Tuning a minibinder against SirA

The starting design is a 67-residue minibinder that lays two helices against a largely helical face of its target, the sporulation inhibitor of replication protein SirA.

Target sequence: MRTFYIFNINKNFYNLMKNNPYHLFKTMEEIHNFDTNDVSIAYDLFMQIVSPFDKSRINNLIFNECKGNDFYSKFHNVHRIQNKYIPEDSSLIVNKAFLLLESNILKPSFLTELNGLQNLFVCDFKNKDYFWLNELVRL

Starting binder: MSRSSSRSILAFLRRFKRLLKRPLDDIERDDDDDEENEETKRFARRLIKKIQAEIDFQEEKQAALNR

In silico complex, binder last:
């Protein structure tokens, strides 16, 4: 089971961090691991470095990209691919602050469907893995 | 670690600021004199200033509690 957090890095922070993806990952990791009930400053700083997703627009984009796939389903902001032949069981949740992608495979199909979006930084905090989404698609 | 909540916030802010140091140094060393690079520098300096202001606030808050 893999868990990917997908962040829309705002233009200014992207330009600052683009050659330092390790430091970007560590920054996101610090925010992710900050565990206090008084977290407003962590959220305020997070909002300085990301652009919020337009949930309606993102949900529509995913639906339109995936609607021809017999293995795809959607319920509100939750998108799912359940393909018994590969197999794949992937869930993509659209939140304002980030996209949450959970999957039983290393390269879930949803990563390809998000290719049209720019400045998406992907973090797997459990496995200490990170990448810019556009770099994955070059392969 | 609830017993260190105020110190935990300070540690977080200091680590966050530290993580920006290398990228800022890299962009400041860049000889390119374009508007996008200058916009990036202004953004980075503004962000560091905000973080430092919050560090200063938290340090004053801690000092007041220890009096």
């Amino acid at each position: 089971m893999r868990t990917f957090y997908i962040f829309n890095i705002n233009k200014n922070f992207y330009n600052l961090m683009k050659n330092n993806p390790y430091h970007l990952f560590k920054t996101m990791e610090e925010i992710h691991n900050f565990d206090t009930n008084d977290v407003s400053i962590a959220y305020d700083l997070f909002m300085q470095i990301v652009s919020p997703f337009d949930k309606s627009r993102i949900n529509n984009l995913i639906f339109n990209e995936c609607k021809g796939n017999d293995f795809y389903s959607k319920f509100h902001n939750v998108h799912r691919i359940q393909n018994k032949y590969i197999p794949e069981d992937s869930s993509l949740i659209v939140n304002k602050a980030f996209l949450l992608l959970e999957s039983n495979i290393l390269k879930p199909s949803f990563l390809t469907e998000l290719n049209g979006l720019q400045n998406l930084f992907v973090c797997d905090f459990k496995n200490k893995d990170y990448f810019w989404l556009n770099e994955l698609v070059r392969l | 670690m609830s017993r260190s909540s105020s110190r935990s916030i300070l540690a977080f802010l200091r680590r966050f600021k530290r993580l920006l140091k290398r990228p800022l140094d890299d962009i400041e060393r860049d000889d390119d004199d374009d508007e996008e690079n200058e916009e990036t520098k202004r953004f980075a300096r503004r962000l560091i200033k905000k973080i430092q202001a919050e560090i200063d606030f938290q340090e004053e808050k801690q000092a007041a509690l220890n009096r």

On the binder's first helix, Ile9, Phe12, Phe16 and Leu20 cover a nonpolar stretch of SirA that includes Phe34, Ile31, Leu45, Phe13 and Met17, while binder Arg15 forms a salt bridge with target Glu30. The second helix runs alongside, setting Thr40, Phe43 and Ala44 against SirA's Asn12 to Leu16 segment, and Leu47, Ile51 and Glu54 against its Ile41 to Gln48 segment. Every structure and verdict on binding here is computed, and none has been measured. Each mutant is built on the current lead, initially the starting design, and compared with it.

1. The mutant combining S8T, F16L and E54V is predicted to bind more weakly and is dropped. In the middle of the first helix, binder Phe16 spans SirA's Thr27, Ile31 and Leu45, whereas the smaller leucine reaches only Thr27. Binder position 8 still just grazes target Phe34, and Val54 rests on target Ile41 as the glutamate did. The lost coverage at position 16 is therefore the likeliest cause.

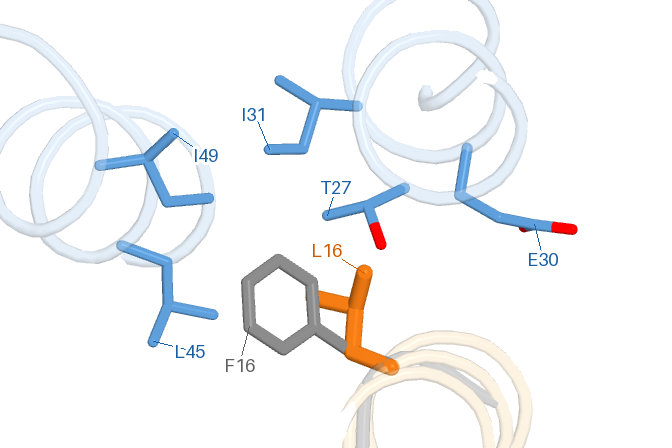
The F16L swap beside SirA's Thr27, Ile31 and Leu45, with the old side chain gray, the new one orange and target residues blue. The close-ups each come from a single predicted structure, whose polar contacts are dashed; some don't hold up in repeat predictions, and the text doesn't count them.

2. With F12H, R22N, D26H and F43N, the design ranks lower, so the starting design stays. Binder Phe12 lies among SirA's Glu30, Ile31, Phe34, Ala42 and Leu45. Histidine hydrogen-bonds to Glu30 and touches Asn33 and Phe34, but gives up the aliphatic partners. Binder Asn43 loses target Phe13, His26 lacks the aspartate's hydrogen bond to target Asn20, and Asn22 all but leaves target His23. Putting polar groups where two phenyl rings covered nonpolar surface probably does most of the harm.

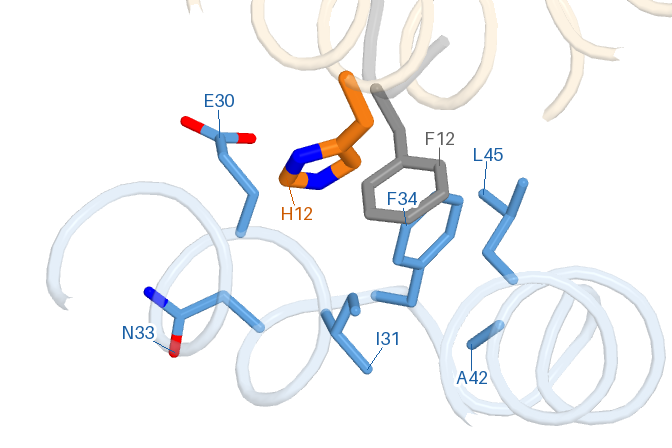
The F12H swap among SirA's Glu30, Ile31, Asn33, Phe34, Ala42 and Leu45.

3. S5Q, P23A and F43M together are predicted to be beneficial, and this mutant becomes the current lead. Flexible Met43 keeps the phenylalanine's contacts with SirA's Asn12 and Phe13 and adds Leu16. Gln5 only brushes the target's Asp38 and Val39 loop. Ala23 retains target Leu16 while shedding Met17, Asn20 and His23, but removing a proline may let the first helix settle better. In keeping with that, binder Phe16 trades target Ile31 for Phe13 and Ile49, and binder Leu19 reaches target Met17. No single swap can be given the credit.

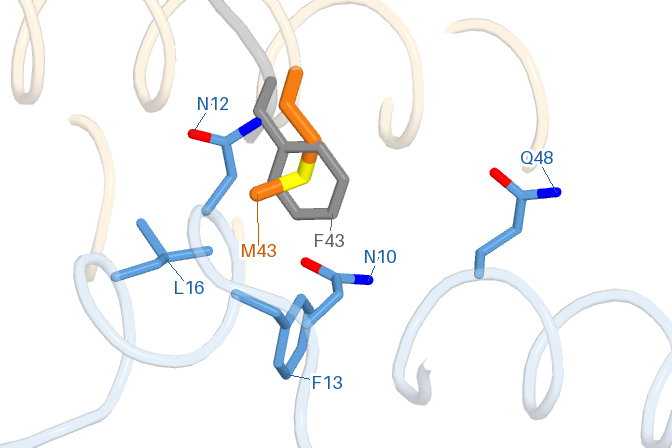
The F43M swap beside SirA's Asn12, Phe13 and Leu16.

4. Next come F16E, L19F, L20M and R46K, a mutant predicted to bind much more weakly and set aside. Binder Glu16 hydrogen-bonds to SirA's Thr27 and stays against Leu45, but loses Phe13 and Ile49. Burying a carboxylate in such greasy surroundings is likely to cost more than a hydrogen bond repays. Binder Phe19 adds target Asn20, Met20 keeps target Phe13, and position 46 loses only a glancing touch. Farther off, the salt bridge from binder Glu39 to target Lys11 disappears.

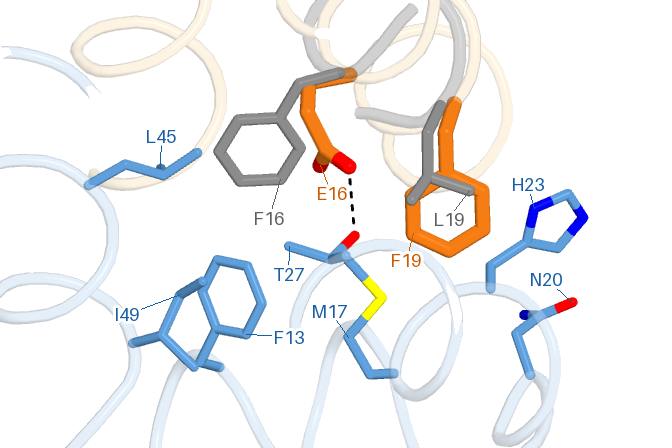
The F16E and L19F swaps with SirA's Phe13, Met17, Asn20, His23, Thr27, Leu45 and Ile49.

5. The mutant carrying S8K, I9M, E36L and E54Y is predicted to bind more tightly and takes over as the current lead. On the first helix, Lys8 lies against SirA's Phe34, which serine scarcely reached, and Met9 extends beyond Phe34 and Val39 to Ile41 and Ala42. On the second, Leu36 adds target Lys11 to its contact with Asn15. Tyr54 spreads over target Ile41, Asp44 and Leu45 and hydrogen-bonds to Asp44, where the glutamate offered a like charge. Binder Thr40 also gains hydrogen bonds to target Asn12. Broader coverage at both ends of the interface plausibly explains the gain, though the swaps cannot be separated.

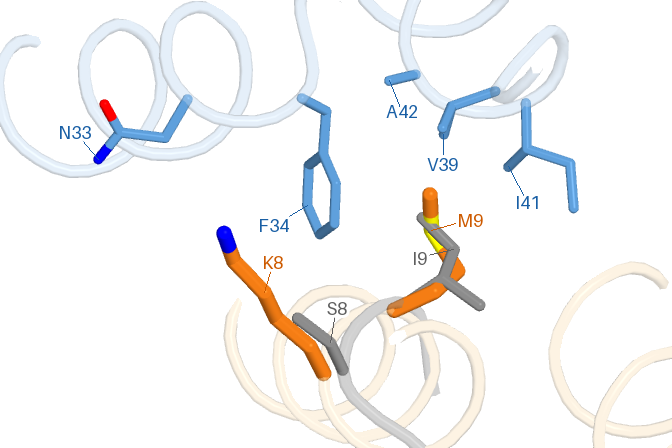
The I9M and S8K swaps near SirA's Phe34, Val39, Ile41 and Ala42.

6. S4K, R7E and I51V are predicted to be neutral as a set, and are not kept. Binder positions 4 and 7 make no lasting contact with SirA before or after, so their charges seem to matter little. The shorter Val51 nearly loses the isoleucine's hold on target Leu45, a loss the interface appears able to absorb.

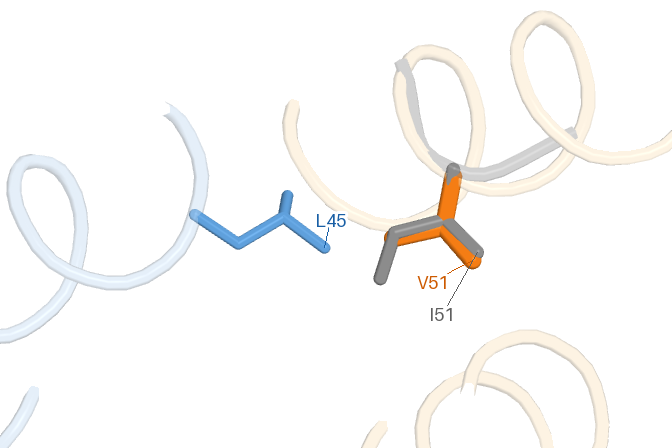
The I51V swap next to SirA's Leu45.

7. A mutant with L19T, D26E, I27L and Y54H ranks about level with the current lead, which stays. Binder His54 keeps only SirA's Ile41, giving up Leu45 and the hydrogen bond to Asp44, and Leu27 eases away from target Leu16. Meanwhile the longer Glu26 gains a hydrogen bond to target Asn20, and Thr19 holds target Met17 and His23 as leucine did. Either gains offset losses, or the tyrosine's extra contacts count for less than their appearance suggests.

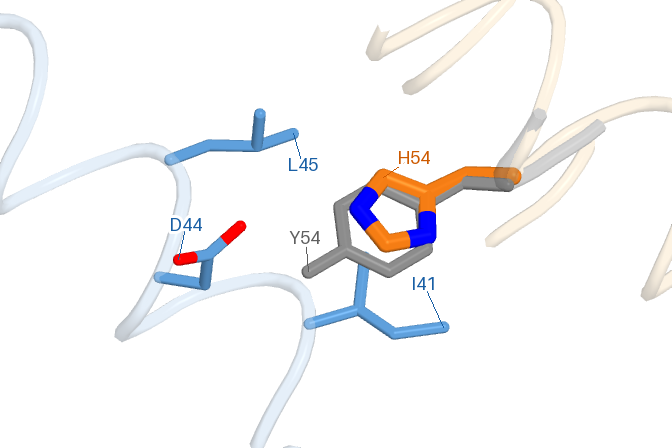
The Y54H swap by SirA's Ile41, Asp44 and Leu45.

8. The combination of L24Y, M43H and Y54W is predicted to be deleterious and goes no further. Binder Trp54 covers the same target residues as tyrosine but makes no hydrogen bond to SirA's Asp44, which also loses its salt bridge with binder Lys50. Position 24 remains at the fringe of target Leu16. Binder His43 keeps target Asn12 but lets go of Phe13 and Leu16. Since mutant 7 tolerates losing the tyrosine's hydrogen bond, suspicion falls more on the polar residue at 43, echoing the asparagine in mutant 2.

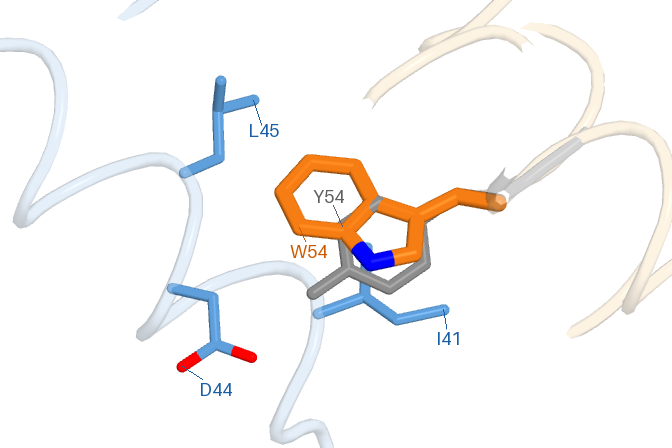
The Y54W swap against SirA's Ile41, Asp44 and Leu45.

9. With F12V, F16Y and E39N, the design ranks far lower and is discarded. Binder Val12 touches only SirA's Glu30, abandoning Thr27, Ile31, Phe34 and Leu45. Tyr16 keeps target Thr27 and Leu45 but loses Phe13 and Ile49, perhaps because its hydroxyl sits poorly among them. Neutral Asn39 cannot maintain the salt bridge to target Lys11. Disturbing both central rings at once probably hollows out the interface.

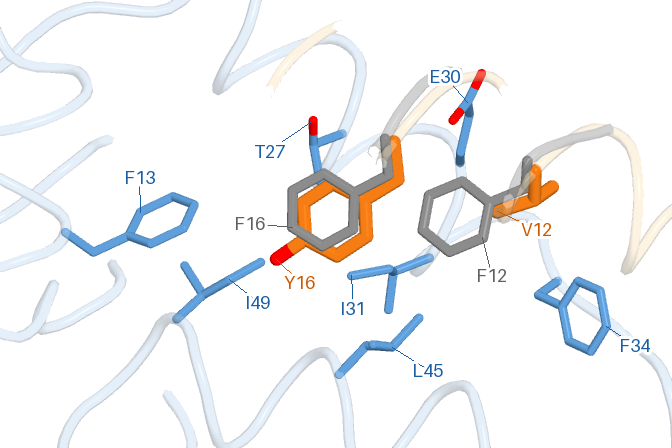
The F16Y and F12V swaps among SirA's Phe13, Thr27, Glu30, Ile31, Phe34, Leu45 and Ile49.

10. M9L, D25A, K41I and M43F leave predicted binding essentially unchanged, so the current lead stands. Binder Leu9 loses SirA's Ala42 but keeps Phe34, Val39 and Ile41, and binder positions 25 and 41 stay clear of the target. Phe43 now reaches the same target residues as methionine, namely Asn12, Phe13 and Leu16. That suggests the site needs nonpolar bulk more than methionine in particular.

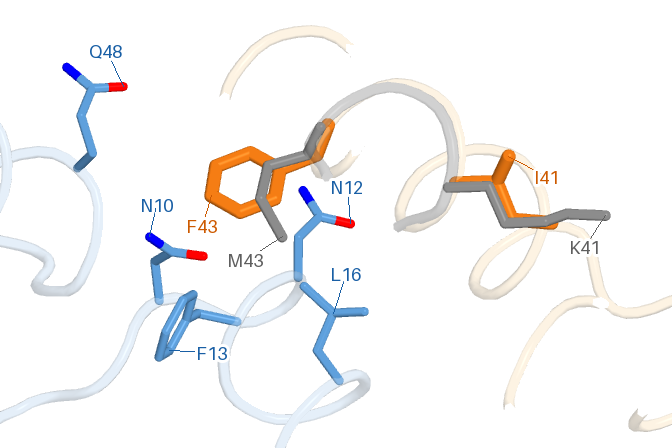
The M43F swap near SirA's Asn12, Phe13 and Leu16, from a close-up that also covers K41I.

11. The swaps K8R, R22T and F57Q are predicted to be neutral and are not carried forward. Binder Arg8 still leans on SirA's Phe34 and adds a hydrogen bond to the backbone of Asn33. Lysine makes that bond too in mutants 6 and 7, so it is no special asset of arginine. Thr22 gives up only a faint touch on target His23, and position 57 is off the interface with either residue.

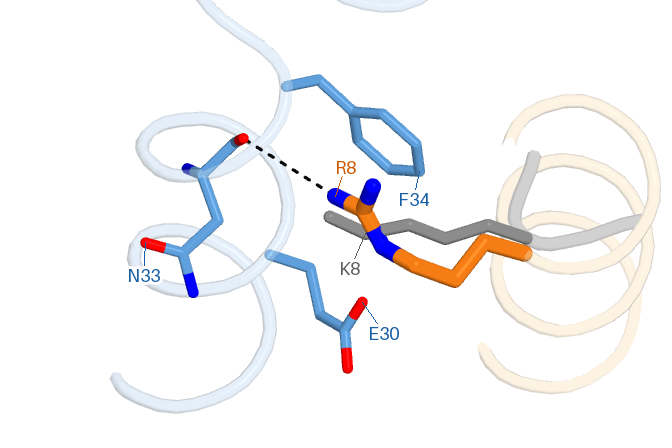
The K8R swap beside SirA's Asn33 and Phe34.

12. L13F, A23L, T40R and A44L produce a mutant that ranks far lower and is rejected. It has no reliable modelled placement on SirA, so only the old contacts can guide us. Binder Ala23, Thr40 and Ala44 all sit against target Leu16, with Thr40 also hydrogen-bonding to Asn12 and Asn15, while binder Leu13 skims target Ile41 and Leu45. Every swap adds bulk, and crowding around SirA's Leu16 is a reasonable guess at the trouble.

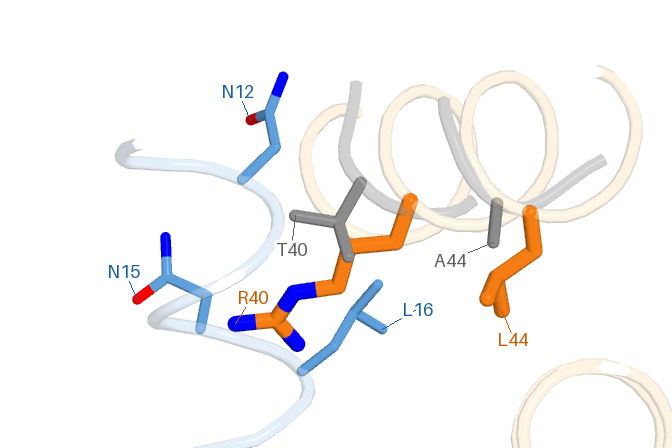
The T40R and A44L swaps with SirA's Asn12, Asn15 and Leu16.

13. The mutant bearing M9Y, R15K, L20D and L36M is predicted to bind far more weakly, leaving the current lead in place. Binder Tyr9 keeps SirA's Phe34 and Ile41 and hydrogen-bonds to the Ala42 backbone, but loses Val39. Met36 adds target Asn12. The clearer losses are at Lys15, which fails to reproduce the arginine's salt bridge to target Glu30, and Asp20, which leaves a charge hovering near target Phe13 and Met17 where leucine was snug against Phe13. Either could account for much of the drop.

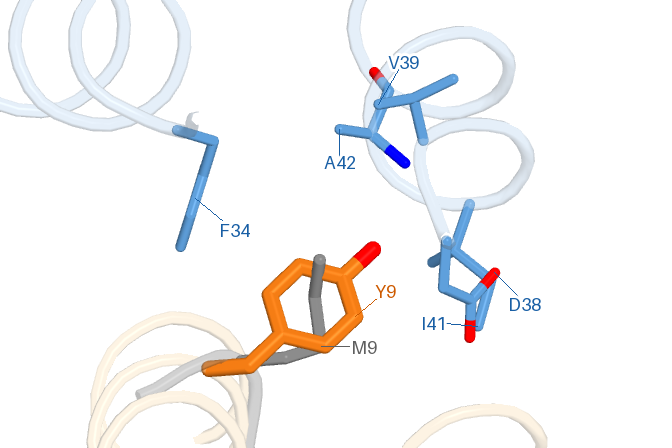
The M9Y swap among SirA's Phe34, Val39, Ile41 and Ala42.

14. F12Q, L13D, R22L and M43F are predicted to be strongly deleterious together, and are not adopted. The resulting complex is too uncertain to read new contacts from. Phenylalanine at 43 is tolerated in mutant 10, and Arg22 hardly engages SirA, which points to binder positions 12 and 13. Glutamine removes the ring that covers target Ile31, Phe34 and Leu45, and aspartate brings a charge beside target Ile41 and Leu45, spoiling the first helix's nonpolar face.

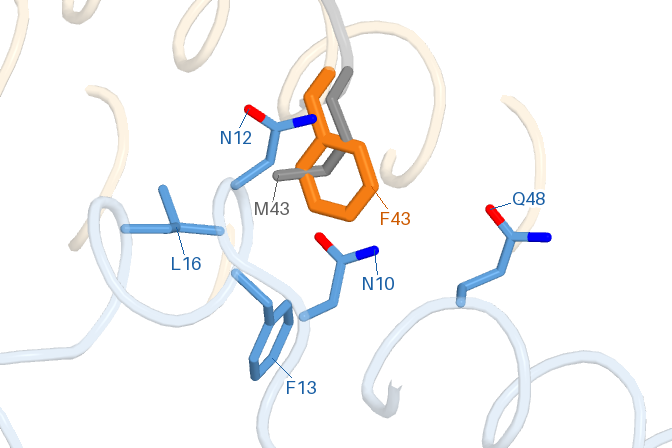
The M43F swap shown with SirA's Asn12, Phe13 and Leu16.

15. With K8R, L19I and R22S, the design ranks about the same, and the current lead is retained. Binder Ile19 meets SirA's Met17 and His23 just as leucine and threonine do, so this site seems permissive. Arg8 again lies on target Phe34 and bonds to the Asn33 backbone, while Ser22 drops the marginal contact with target His23.

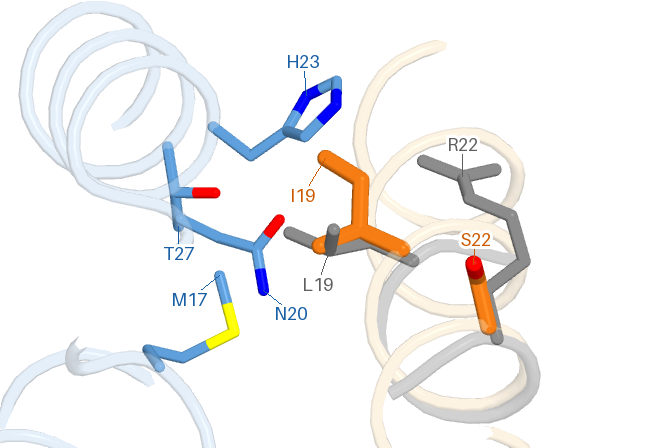
The L19I and R22S swaps near SirA's Met17, Asn20 and His23.

16. M9L, R22S and M43F are predicted to make little difference and are not taken up. Binder Leu9 this time holds only SirA's Phe34 and Ile41, Ser22 is out of contact, and Phe43 again matches methionine across target Asn12, Phe13 and Leu16. As in mutant 10, one sizeable hydrophobic side chain appears to stand in for another at 9 and 43.

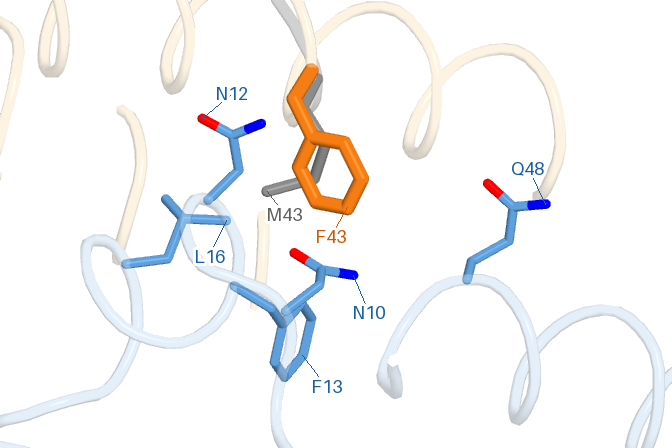
The M43F swap against SirA's Asn12, Phe13 and Leu16.

The best design overall is mutant 5, which carries S5Q, P23A and F43M plus S8K, I9M, E36L and E54Y. It ranks higher than the starting design, and its interface is predicted with confidence.

Final binder: MSRSQSRKMLAFLRRFKRLLKRALDDIERDDDDDELNEETKRMARRLIKKIQAYIDFQEEKQAALNR

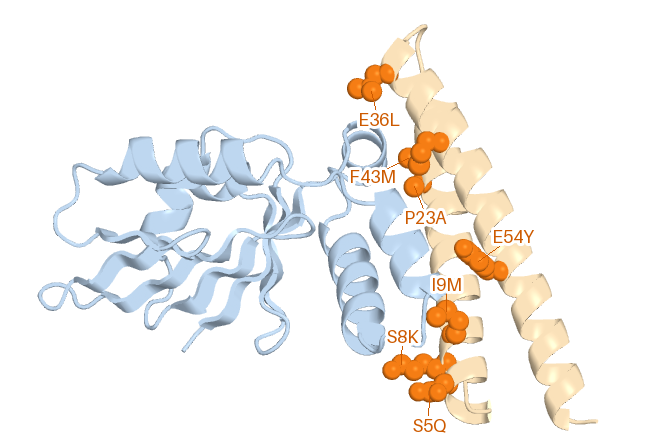
The whole final complex, with SirA pale blue, the binder pale orange and side chains that differ from the start as orange spheres.

What the predictions favor against SirA is an unbroken nonpolar face centred on binder Phe12 and Phe16, covering target Phe13, Thr27, Ile31, Phe34, Leu45 and Ile49. Every mutant that replaces either ring ranks lower, although always alongside other swaps. Around them, the models favor methionine or leucine at binder position 9, methionine or phenylalanine at 43, and hydrophobic residues at 13 and 20. Binder positions 23, 40 and 44, which face target Leu16, seem best kept small, with threonine at 40 supplying hydrogen bonds to target Asn12 and Asn15.

At the rim, the favored design pairs binder Arg15 with target Glu30 and binder Glu39 with target Lys11. It also has a long basic side chain at 8 over target Phe34, leucine at 36 beside target Lys11 and Asn15, and tyrosine at 54 over target Ile41, though histidine is tolerated there in one mutant. Binder positions 4, 7, 22, 25, 41 and 57 look largely free to vary. The predictions argue against shrinking the central rings, crowding SirA's Leu16, and putting polar or charged groups into the nonpolar core, even when they gain a hydrogen bond.